# Mutations in an antibody Fv directed at an Omphalotaceae DRBM domain-containing protein

The target was a DRBM domain-containing protein from Omphalotaceae.

Target sequence, possibly a single domain of the protein: MNPILPSPLISTISLSMDEFVHALNNLAQSRHLTVYYSDTHTGTQHAGVWLSIVYINGVEHGRGTGTSRKDAHAAAAKEALRVLELV

Starting Fv, numbered sequentially along each chain: VH: EVKLVESGGGLVQPGGSLKLSCATSGFSFSNYGMYWVRQNSEKRLEWVAFIRAEGSEEFYADIVKGRFTISRDNAKNTLYLQMSRLKSEDTAMYYCTRGRIKPGQISLRGGRFDDWGQGTLVTVSA VL: DIQMTQTTSSLSASLGDRVTISCRASQDVIQLLNWYQQKPDGTVKLLIFYADELNSGVPSRFSGSGSGTDYSLTISNLEQEDIATYFCQQIRSRAKTFGGGTKLEIL

Modelled complex:
């Protein structure tokens, strides 16, 4: 039986950004897929935006933005999971 | 027992409109995303539209974008498909199916169409 | 959209046979592929999900395999109740496209 819930120590409202990245990595491991993120920063050092694009076996599956690389990563992973209907 | 019953099909001329309904029971409708899938006269199955459980996102096949609207009434446990500017290519048996993902969950079992209705026939003919 | 092709539209076999139904995707679907059975009365059942996982309540004589762009459904020891049309479906993209179907008939 595959788990469908995040860690019991994490509330659903506060699903950590790590949970989306972790879930996508778990899918990749179970199906022997390659996941890669392309991260780009635009704007000034203090007012800029990160863009992350996540690829699965070389195909884009999500992109997201954030004020940090970590937040942009998680937003991209969340979008990929929603496209795959895993969230 | 999960039950899905489509209705509202019929004969319509090109350019016309119809609204399909899918009455559901046997599960907590408001917790599940829902799909429309159609089967044409050549027996091809085509994904048509998807709506999330809370109604927050809707997605459409390219061939129906701008002409069809998926919607839901969670108080009535009913899924809808408003079809307009109908074409002969829209002639098909229309099925509703239940998604497997509840809001706020991560599932490695998503994207499965376990539960299908009996369908309602839409015929677009001049 | 990712196109799904089932080149064999109709297949004839005898009871007890082992049959294989093929499905090809226009691009890698990373084993996010389902198989459905549609009986002559129009009812549809999910048989296999994620290329090779057997759905609950489906007889073990059904199995799925494949990777990349090429996938197969195998029915061992064909029974009368297996007369149906079989469809593959990719679920990698938002557009969950189906193959054209393969109708299985008894000789």
């Amino acid at each position: 039986m595959n788990p469908i819930l995040p860690s019991p120590l994490i509330s659903t409202i506060s699903l950590s950004m790590d949970e989306f990245v972790h879930a996508l990595n778990n899918l990749a491991q179970s199906r022997h897929l390659t996941v890669y993120y392309s991260d780009t920063h635009t704007g000034t050092q203090h007012a800029g935006v990160w863009l992350s694009i996540v690829y699965i076996n070389g195909v884009e599956h999500g992109r997201g933005t954030g004020t940090s690389r970590k937040d942009a990563h998680a937003a991209a992973a969340k979008e990929a999971l929603r496209v795959l209907e895993l969230v | 027992e999960v039950k899905l019953v489509e209705s509202g099909g019929g004969l319509v001329q090109p350019g016309g409109s119809l609204k399909l309904s899918c009455a559901t029971s046997g599960f907590s409708f408001s917790n599940y995303g829902m799909y429309w899938v159609r089967q044409n006269s050549e027996k091809r199955l085509e994904w048509v539209a998807f709506i999330r459980a809370e109604g927050s996102e809707e997605f459409y096949a390219d061939i129906v974008k701008g002409r069809f609207t998926i919607s839901r009434d969670n108080a009535k446990n009913t899924l809808y498909l408003q079809m307009s500017r109908l074409k002969s290519e829209d002639t098909a048996m229309y099925y509703c199916t239940r998604g497997r993902i509840k809001p706020g969950q991560i599932s490695l079992r998503g994207g499965r169409f376990d539960d299908w209705g009996q369908g309602t026939l839409v015929t677009v003919s001049a | 959209d990712i196109q799904m092709t089932q080149t064999t539209s109709s297949l004839s076999a005898s009871l007890g046979d082992r049959v294989t139904i093929s499905c090809r995707a226009s691009q890698d679907v990373i084993q996010l592929l389902n198989w459905y059975q549609q009986k002559p009365d129009g009812t549809v059942k999910l048989l296999i999900f994620y290329a090779d996982e057997l759905n609950s309540g489906v007889p073990s004589r059904f199995s799925g395999s494949g990777s990349g762009t090429d996938y197969s459904l195998t029915i061992s020891n064909l029974e009368q109740e297996d007369i149906a049309t079989y469809f593959c479906q990719q679920i990698r993209s938002r557009a969950k496209t189906f193959g054209g179907g393969t109708k299985l008939e008894i000789l």

Every structure and binding outcome described here came from computation, and none was measured experimentally.

## Light-chain Lys96Ile

Light-chain Lys96, in CDR-L3, hydrogen-bonded to the backbone of target Val83 and lay against target Glu85. The predicted effect of Lys96Ile was that binding became much weaker.

The variant could not be placed reliably on the target. Isoleucine has neither a side-chain hydrogen-bond donor nor a positive charge, which probably made it a poor partner for a backbone carbonyl and a nearby acid. The starting design remained the template, the best design so far and the basis for the next variant.

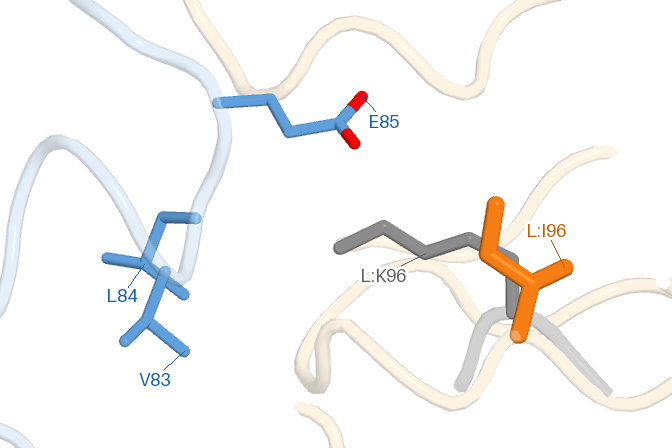
Light-chain Lys96Ile is laid onto the template's pose, with the old side chain in gray, the new one in orange, and target Val83, Leu84 and Glu85 in blue. Here and below, any dashes link polar atoms that lie close in one sampled model; the discussion ignores those that don't recur across predictions.

## Heavy-chain Gly104Trp

Heavy-chain Gly104, in CDR-H3, only grazed target Leu15. The computed effect of Gly104Trp was unfavorable for binding.

No dependable pose emerged, and the mutation was dropped. The indole may have been too bulky, or the loop may have needed glycine's backbone freedom.

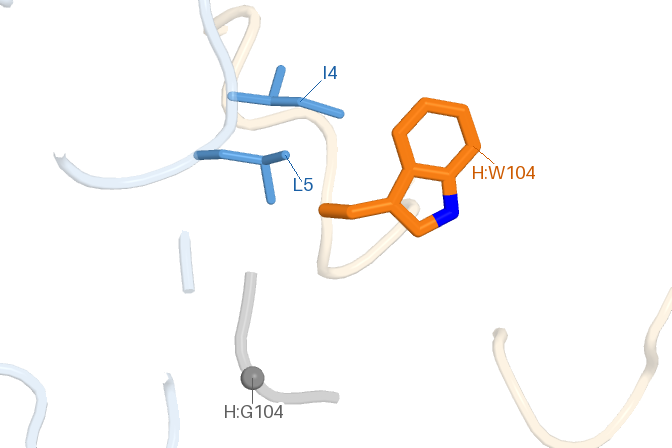
Heavy-chain Gly104Trp is laid onto the template's pose, with target Ile4 and Leu5.

## Heavy-chain Ser107Pro with light-chain Ile91Met and Lys96Arg

Heavy-chain Ser107, in CDR-H3, shared a backbone-to-backbone hydrogen bond with target Leu86. In CDR-L3, light-chain Ile91 brushed target Leu84, while Lys96 engaged target Val83 and Glu85. This variant gave a large loss of predicted affinity and was set aside.

Its pose was too uncertain to read contacts from. Proline lacks an amide hydrogen and restricts the backbone, so it may have disrupted the pairing with target Leu86, but the mutations' effects could not be separated.

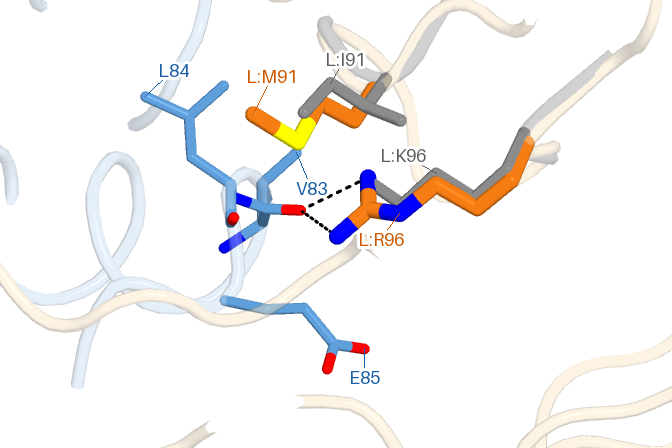
Light-chain Lys96Arg and Ile91Met are shown with target Val83, Leu84 and Glu85.

## Heavy-chain Tyr35Asp, Arg52Ile and Gly110Asn

On the heavy chain, Tyr35 in CDR-H1 hydrogen-bonded to and rested on target Glu85. Arg52 in CDR-H2 lay against target Arg82 despite their like charges, and bonded to the backbone of target Val87. Gly110 in CDR-H3 skimmed target Glu85 and Leu86. With the template as reference, modelled affinity after these mutations decreased sharply.

No reliable complex was obtained, and the template stood. Repulsion between the new aspartate and target Glu85, loss of the arginine's hydrogen bond and crowding at the former glycine were all plausible causes.

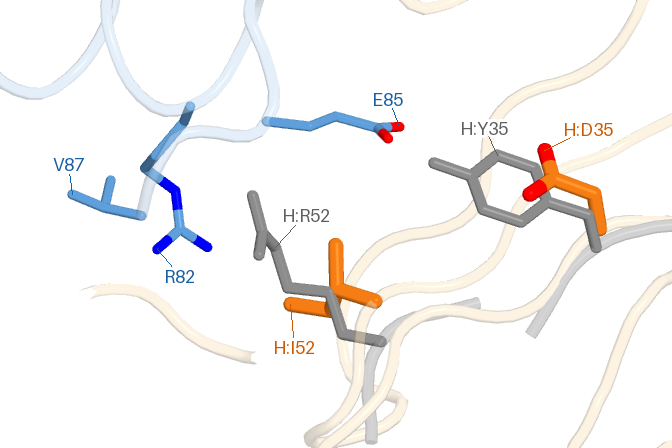
Heavy-chain Arg52Ile and Tyr35Asp are laid onto the template's pose, with target Arg82, Glu85 and Val87.

## Light-chain Leu32Phe

Light-chain Leu32, in CDR-L1, sat against target Leu84. In terms of predicted binding, Leu32Phe was a large improvement over the template.

Phenylalanine kept that contact and also reached target Leu27 and Leu86. Its broad ring probably covered this cluster of leucines more fully than an aliphatic side chain could. The variant became the template.

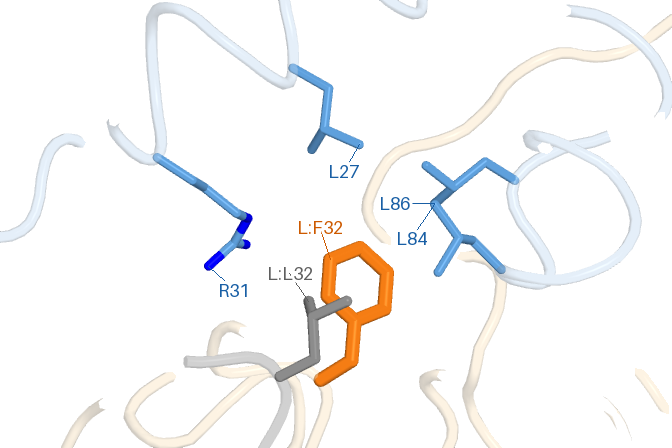
Light-chain Leu32Phe is shown with target Leu27, Arg31, Leu84 and Leu86.

## Light-chain Asp28Ile

Light-chain Asp28, in CDR-L1, hydrogen-bonded to target Asn57. Relative to the template, Asp28Ile made the modelled interaction weaker.

Isoleucine found no lasting partner. Nearby packing rearranged, and light-chain Arg92 lost its hydrogen bond to the backbone of target Ile56. The aspartate had probably helped to position this edge of the interface, and it was retained.

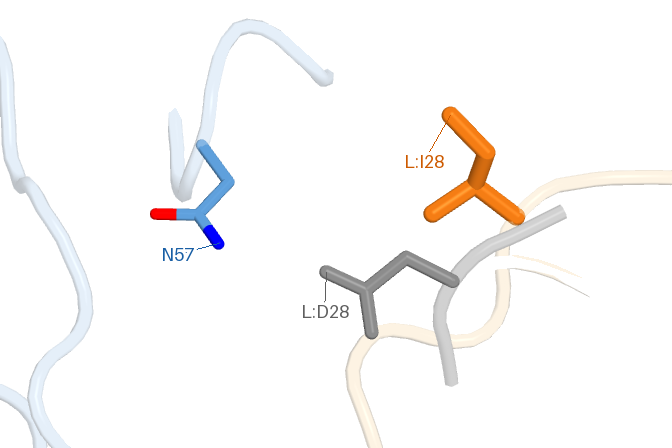
Light-chain Asp28Ile is shown with target Asn57.

## Heavy-chain Glu54Arg

In the template, heavy-chain Glu54 in CDR-H2 formed a salt bridge with target Arg82. The expected effect of Glu54Arg was that binding became neither stronger nor weaker.

Arginine made no persistent contact with the target. The lost bridge apparently contributed little, perhaps because heavy-chain Glu57 also paired with target Arg82. The template was unchanged.

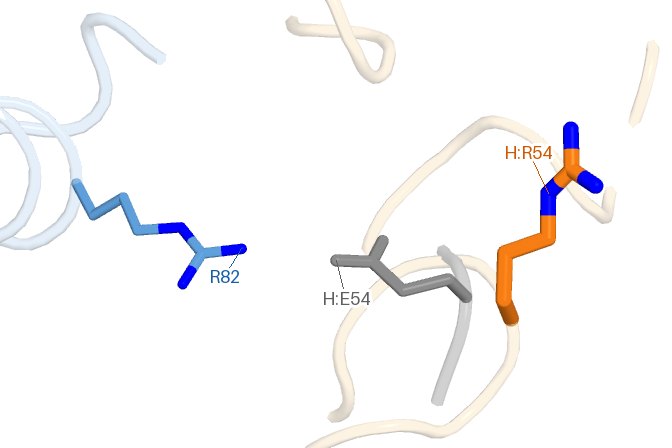
Heavy-chain Glu54Arg is shown with target Arg82.

## Light-chain Phe32Ile

Light-chain Phe32 contacted target Leu27, Leu84 and Leu86. The effect of Phe32Ile was computed to be unfavorable for binding.

Isoleucine reached only target Leu84, as the original leucine had. Hydrophobicity alone therefore seemed insufficient without the ring's reach and shape, and phenylalanine stayed.

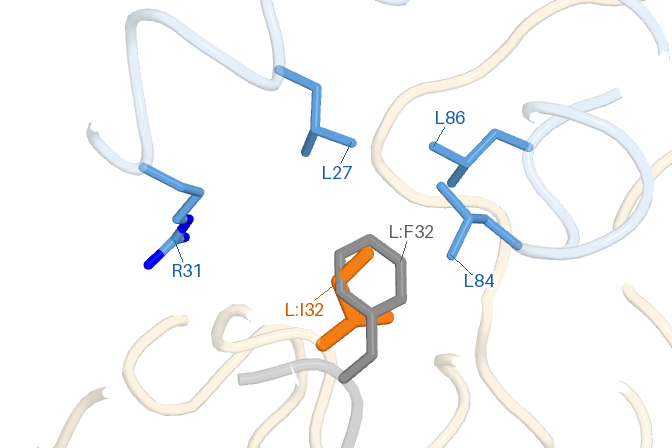
Light-chain Phe32Ile is shown with target Leu27, Arg31, Leu84 and Leu86.

## Light-chain Ile30Val, Gln31Ile and Lys96Arg

In CDR-L1, light-chain Ile30 rested on target Leu33 and Asn57, and Gln31 scarcely reached target Arg31. Light-chain Lys96 bonded to the backbone of target Val83 and formed a salt bridge with target Glu85. This variant gave a gain in predicted affinity and became the template.

The pose shifted. On the light chain, Val30 added target Val59 to its contacts, Ile31 lay against target Arg31 and Leu33, and Arg96 preserved both polar interactions. Light-chain Phe32 exchanged target Leu86 for His61, while light-chain Asp28 gave up its bond to target Asn57 and settled against Val59. Broader nonpolar packing by CDR-L1 may explain the gain, though no single mutation could be credited.

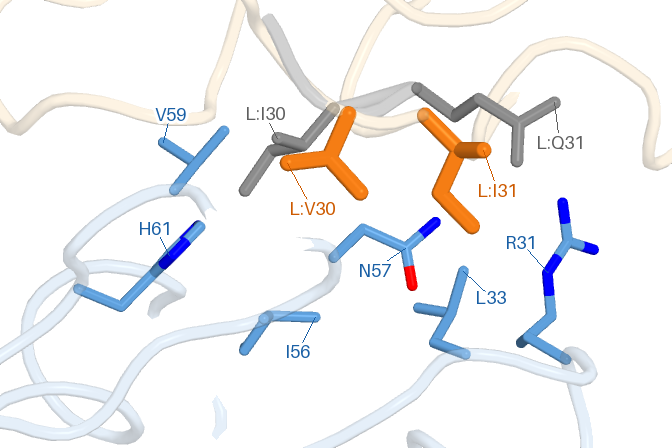
Light-chain Ile30Val and Gln31Ile are shown with the old binder laid onto the new pose, beside target Arg31, Leu33, Ile56, Asn57, Val59 and His61.

## Light-chain Arg96Tyr

Light-chain Arg96 bonded to the backbone of target Val83 and paired with the charge of target Glu85. Following Arg96Tyr, predicted affinity decreased from that of the template.

Tyrosine kept the hydrogen bond and touched target Leu86, but the salt bridge disappeared. The pose moved, and heavy-chain Ser107 lost its backbone pairing with target Leu86. A donor without a positive charge appeared to meet only part of this site's needs, and arginine was kept.

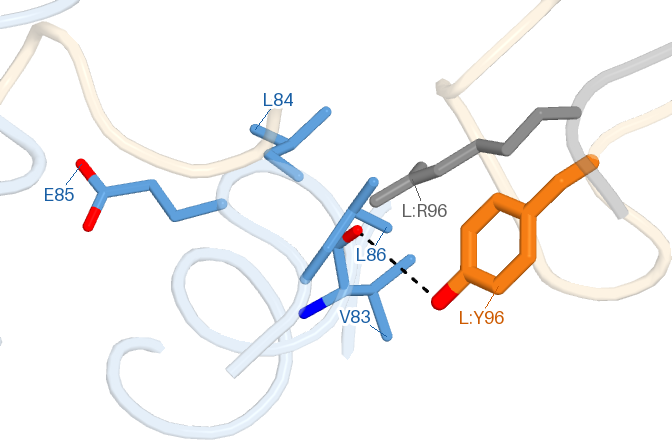
Light-chain Arg96Tyr is shown with target Val83, Leu84, Glu85 and Leu86.

## Heavy-chain Asn31Met

Heavy-chain Asn31, in CDR-H1, had no consistent contact with the target. In terms of modelled binding, Asn31Met was neither a gain nor a loss.

Methionine found no partner either, suggesting that the position lay outside the working interface. It was not carried forward.

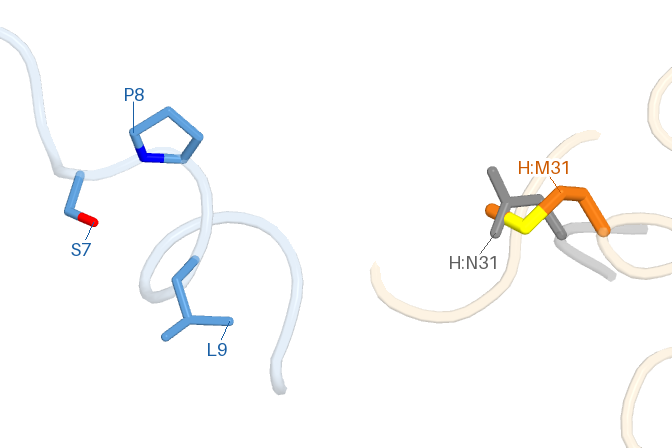
Heavy-chain Asn31Met is shown with target Ser7, Pro8 and Leu9.

## Heavy-chain Ser30Gly

The neighboring heavy-chain Ser30 also lacked a stable target contact. Relative to the template, Ser30Gly left the predicted interaction about as strong as before.

Glycine did not engage the target, and the hydroxyl seemed dispensable. The template stayed as it was.

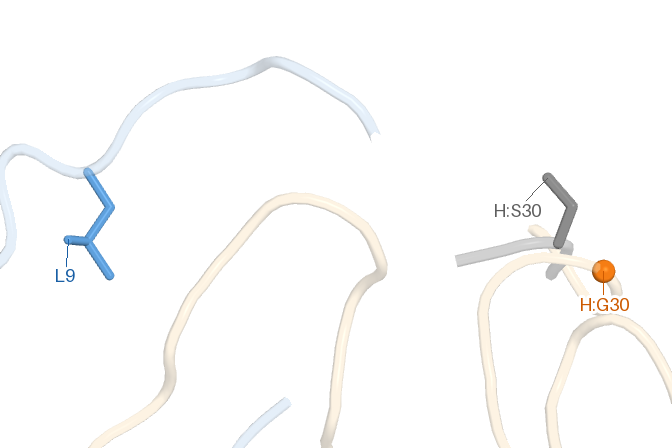
Heavy-chain Ser30Gly is shown with target Leu9.

## Heavy-chain Ala53Tyr

Heavy-chain Ala53, in CDR-H2, made no sustained contact with the target. The predicted effect of Ala53Tyr was that binding became stronger.

Tyrosine made no sustained contact either, so its own interactions did not explain the result. In CDR-H3, heavy-chain Ile106 gained packing against target Glu19, and heavy-chain Ser107 against target Leu86, which could reflect an indirect effect on the loops. This variant became the template.

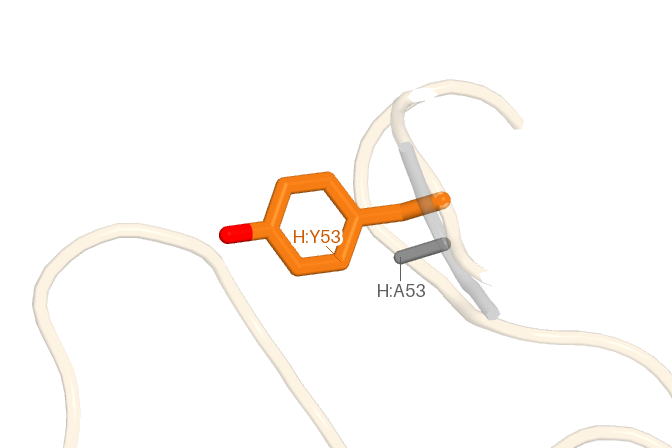
Heavy-chain Ala53Tyr is shown, with no target residue near enough to draw.

## Heavy-chain Tyr35Lys

Heavy-chain Tyr35 lay against target Glu85 and hydrogen-bonded to it. The computed effect of Tyr35Lys was neutral for binding.

Lysine formed a salt bridge with the same glutamate. Heavy-chain Arg100 and Gly111 lost their backbone bonds to that residue, while Gly111 gained one to target Leu84 and heavy-chain Leu108 met target Leu27. These exchanges probably balanced out, and tyrosine remained in the template.

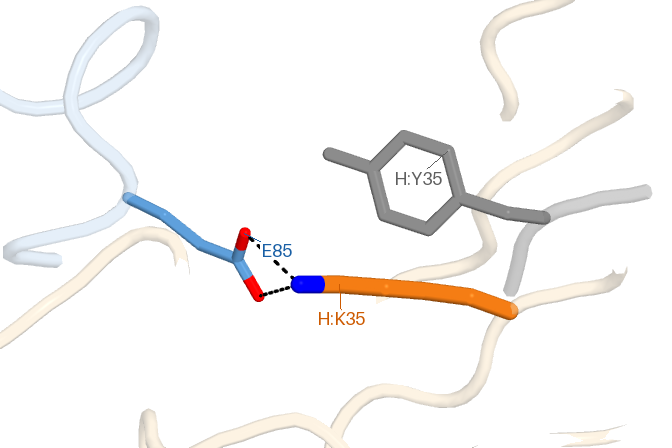
Heavy-chain Tyr35Lys is shown with target Glu85.

## Heavy-chain Glu58Lys

Heavy-chain Glu58, in CDR-H2, had no regular partner on the target. The Glu58Lys variant was about level with the template in predicted affinity.

Lysine also stayed unengaged, so the charge reversal was probably too remote to matter. It was not adopted.

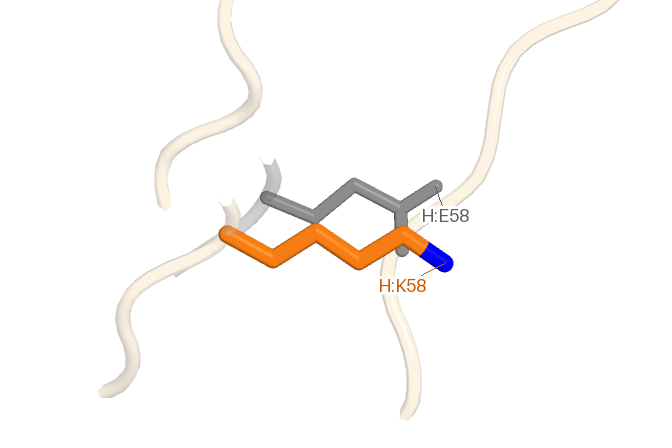
Heavy-chain Glu58Lys is shown, with no target residue within drawing range.

## Heavy-chain Ile101Phe and Gly110Val with light-chain Arg92Ile

In CDR-H3, heavy-chain Ile101 rested on target Glu85 and Val87, and heavy-chain Gly110 lightly touched target Leu84, Glu85 and Leu86. Light-chain Arg92, in CDR-L3, lay across target Val59 and His61 and bonded to the backbone of target Glu60. In terms of predicted binding, the combination was a large step backward from the template.

Neither new heavy-chain residue held a target contact, and light-chain Ile92 retained only target His61. Heavy-chain Ser107 and Gly111 lost their backbone bonds to target Leu86 and Glu85, respectively. Added bulk may have lifted CDR-H3 off the target's C-terminal residues, but the missing arginine could also have contributed. None of the mutations was kept.

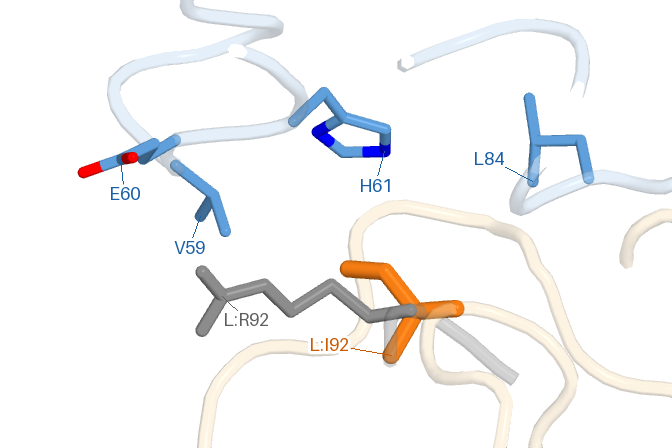
Light-chain Arg92Ile is shown with target Val59, Glu60, His61 and Leu84.

## Light-chain Arg94Asp

Light-chain Arg94, in CDR-L3, formed a salt bridge with target Glu79 and lay along Arg82 and Val83 of the same target helix. Relative to the template, Arg94Asp made the predicted interaction much weaker.

Aspartate paired with target Arg82 but sat close to the like charge of target Glu79. Heavy-chain Arg52 also lost its contacts with target Arg82 and Val87. The new bridge probably could not offset the repulsion and lost contacts, and the template stood.

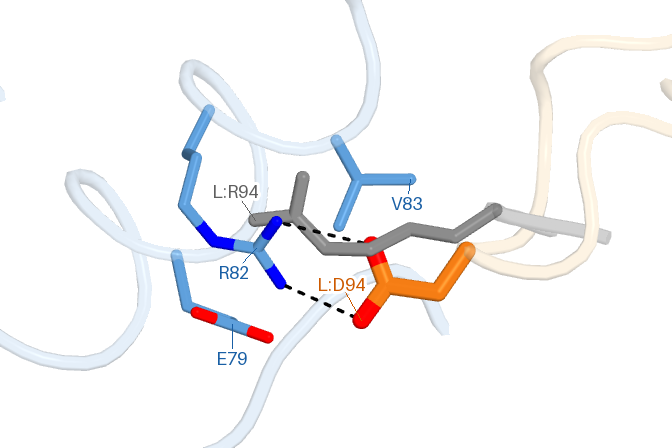
Light-chain Arg94Asp is shown with target Glu79, Arg82 and Val83.

## Light-chain Ile30Val, Gln31Ile, Leu32Phe and Lys96Arg with heavy-chain Ala53Tyr

The best design overall carried these five mutations. It was predicted to bind far better than the starting Fv, and its interface was modelled with confidence.

Final Fv: VH: EVKLVESGGGLVQPGGSLKLSCATSGFSFSNYGMYWVRQNSEKRLEWVAFIRYEGSEEFYADIVKGRFTISRDNAKNTLYLQMSRLKSEDTAMYYCTRGRIKPGQISLRGGRFDDWGQGTLVTVSA VL: DIQMTQTTSSLSASLGDRVTISCRASQDVVIFLNWYQQKPDGTVKLLIFYADELNSGVPSRFSGSGSGTDYSLTISNLEQEDIATYFCQQIRSRARTFGGGTKLEIL

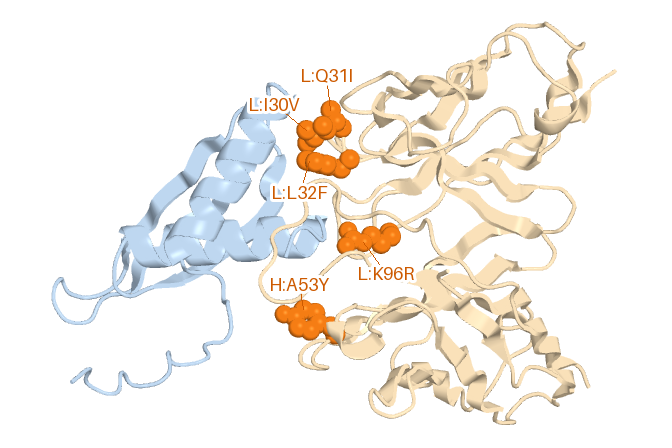
The whole final complex is shown with the target in pale blue, the binder in pale orange and the side chains that differ from the start as orange spheres.

The predictions favored nonpolar CDR-L1 side chains over the target surface formed by Leu27, Leu33, Ile56, Val59 and Leu84. The clearest preference was for an aromatic ring at light-chain position 32, where phenylalanine outperformed both leucine and isoleucine. Light-chain Val30 and Ile31 were supported only as a set with Arg96, and aspartate was preferred to isoleucine at light-chain position 28.

In CDR-L3, they favored long, positively charged side chains: light-chain Arg94 facing target Glu79, and lysine or arginine at light-chain position 96. The latter position bonded to the backbone of target Val83, although its salt bridge to target Glu85 was not seen in the final model. Light-chain Arg92 also seemed worth keeping against the target's Val59–His61 strand, but it was never changed alone.

On the heavy chain, they favored a hydrogen-bond donor, tyrosine or lysine, at position 35 opposite target Glu85, and a CDR-H3 whose backbone could bond to target Glu85 and Leu86. Heavy-chain Tyr53 helped for reasons that remained unclear, while heavy-chain positions 30, 31, 54 and 58 tolerated the mutations tried.

The predictions argued against an acid at light-chain position 94, an uncharged residue at light-chain position 96 and tryptophan in place of heavy-chain Gly104. On the weaker evidence of combined mutations, they also discouraged an acid at heavy-chain position 35, loss of heavy-chain Arg52, proline at heavy-chain position 107 and extra bulk at heavy-chain positions 101 and 110.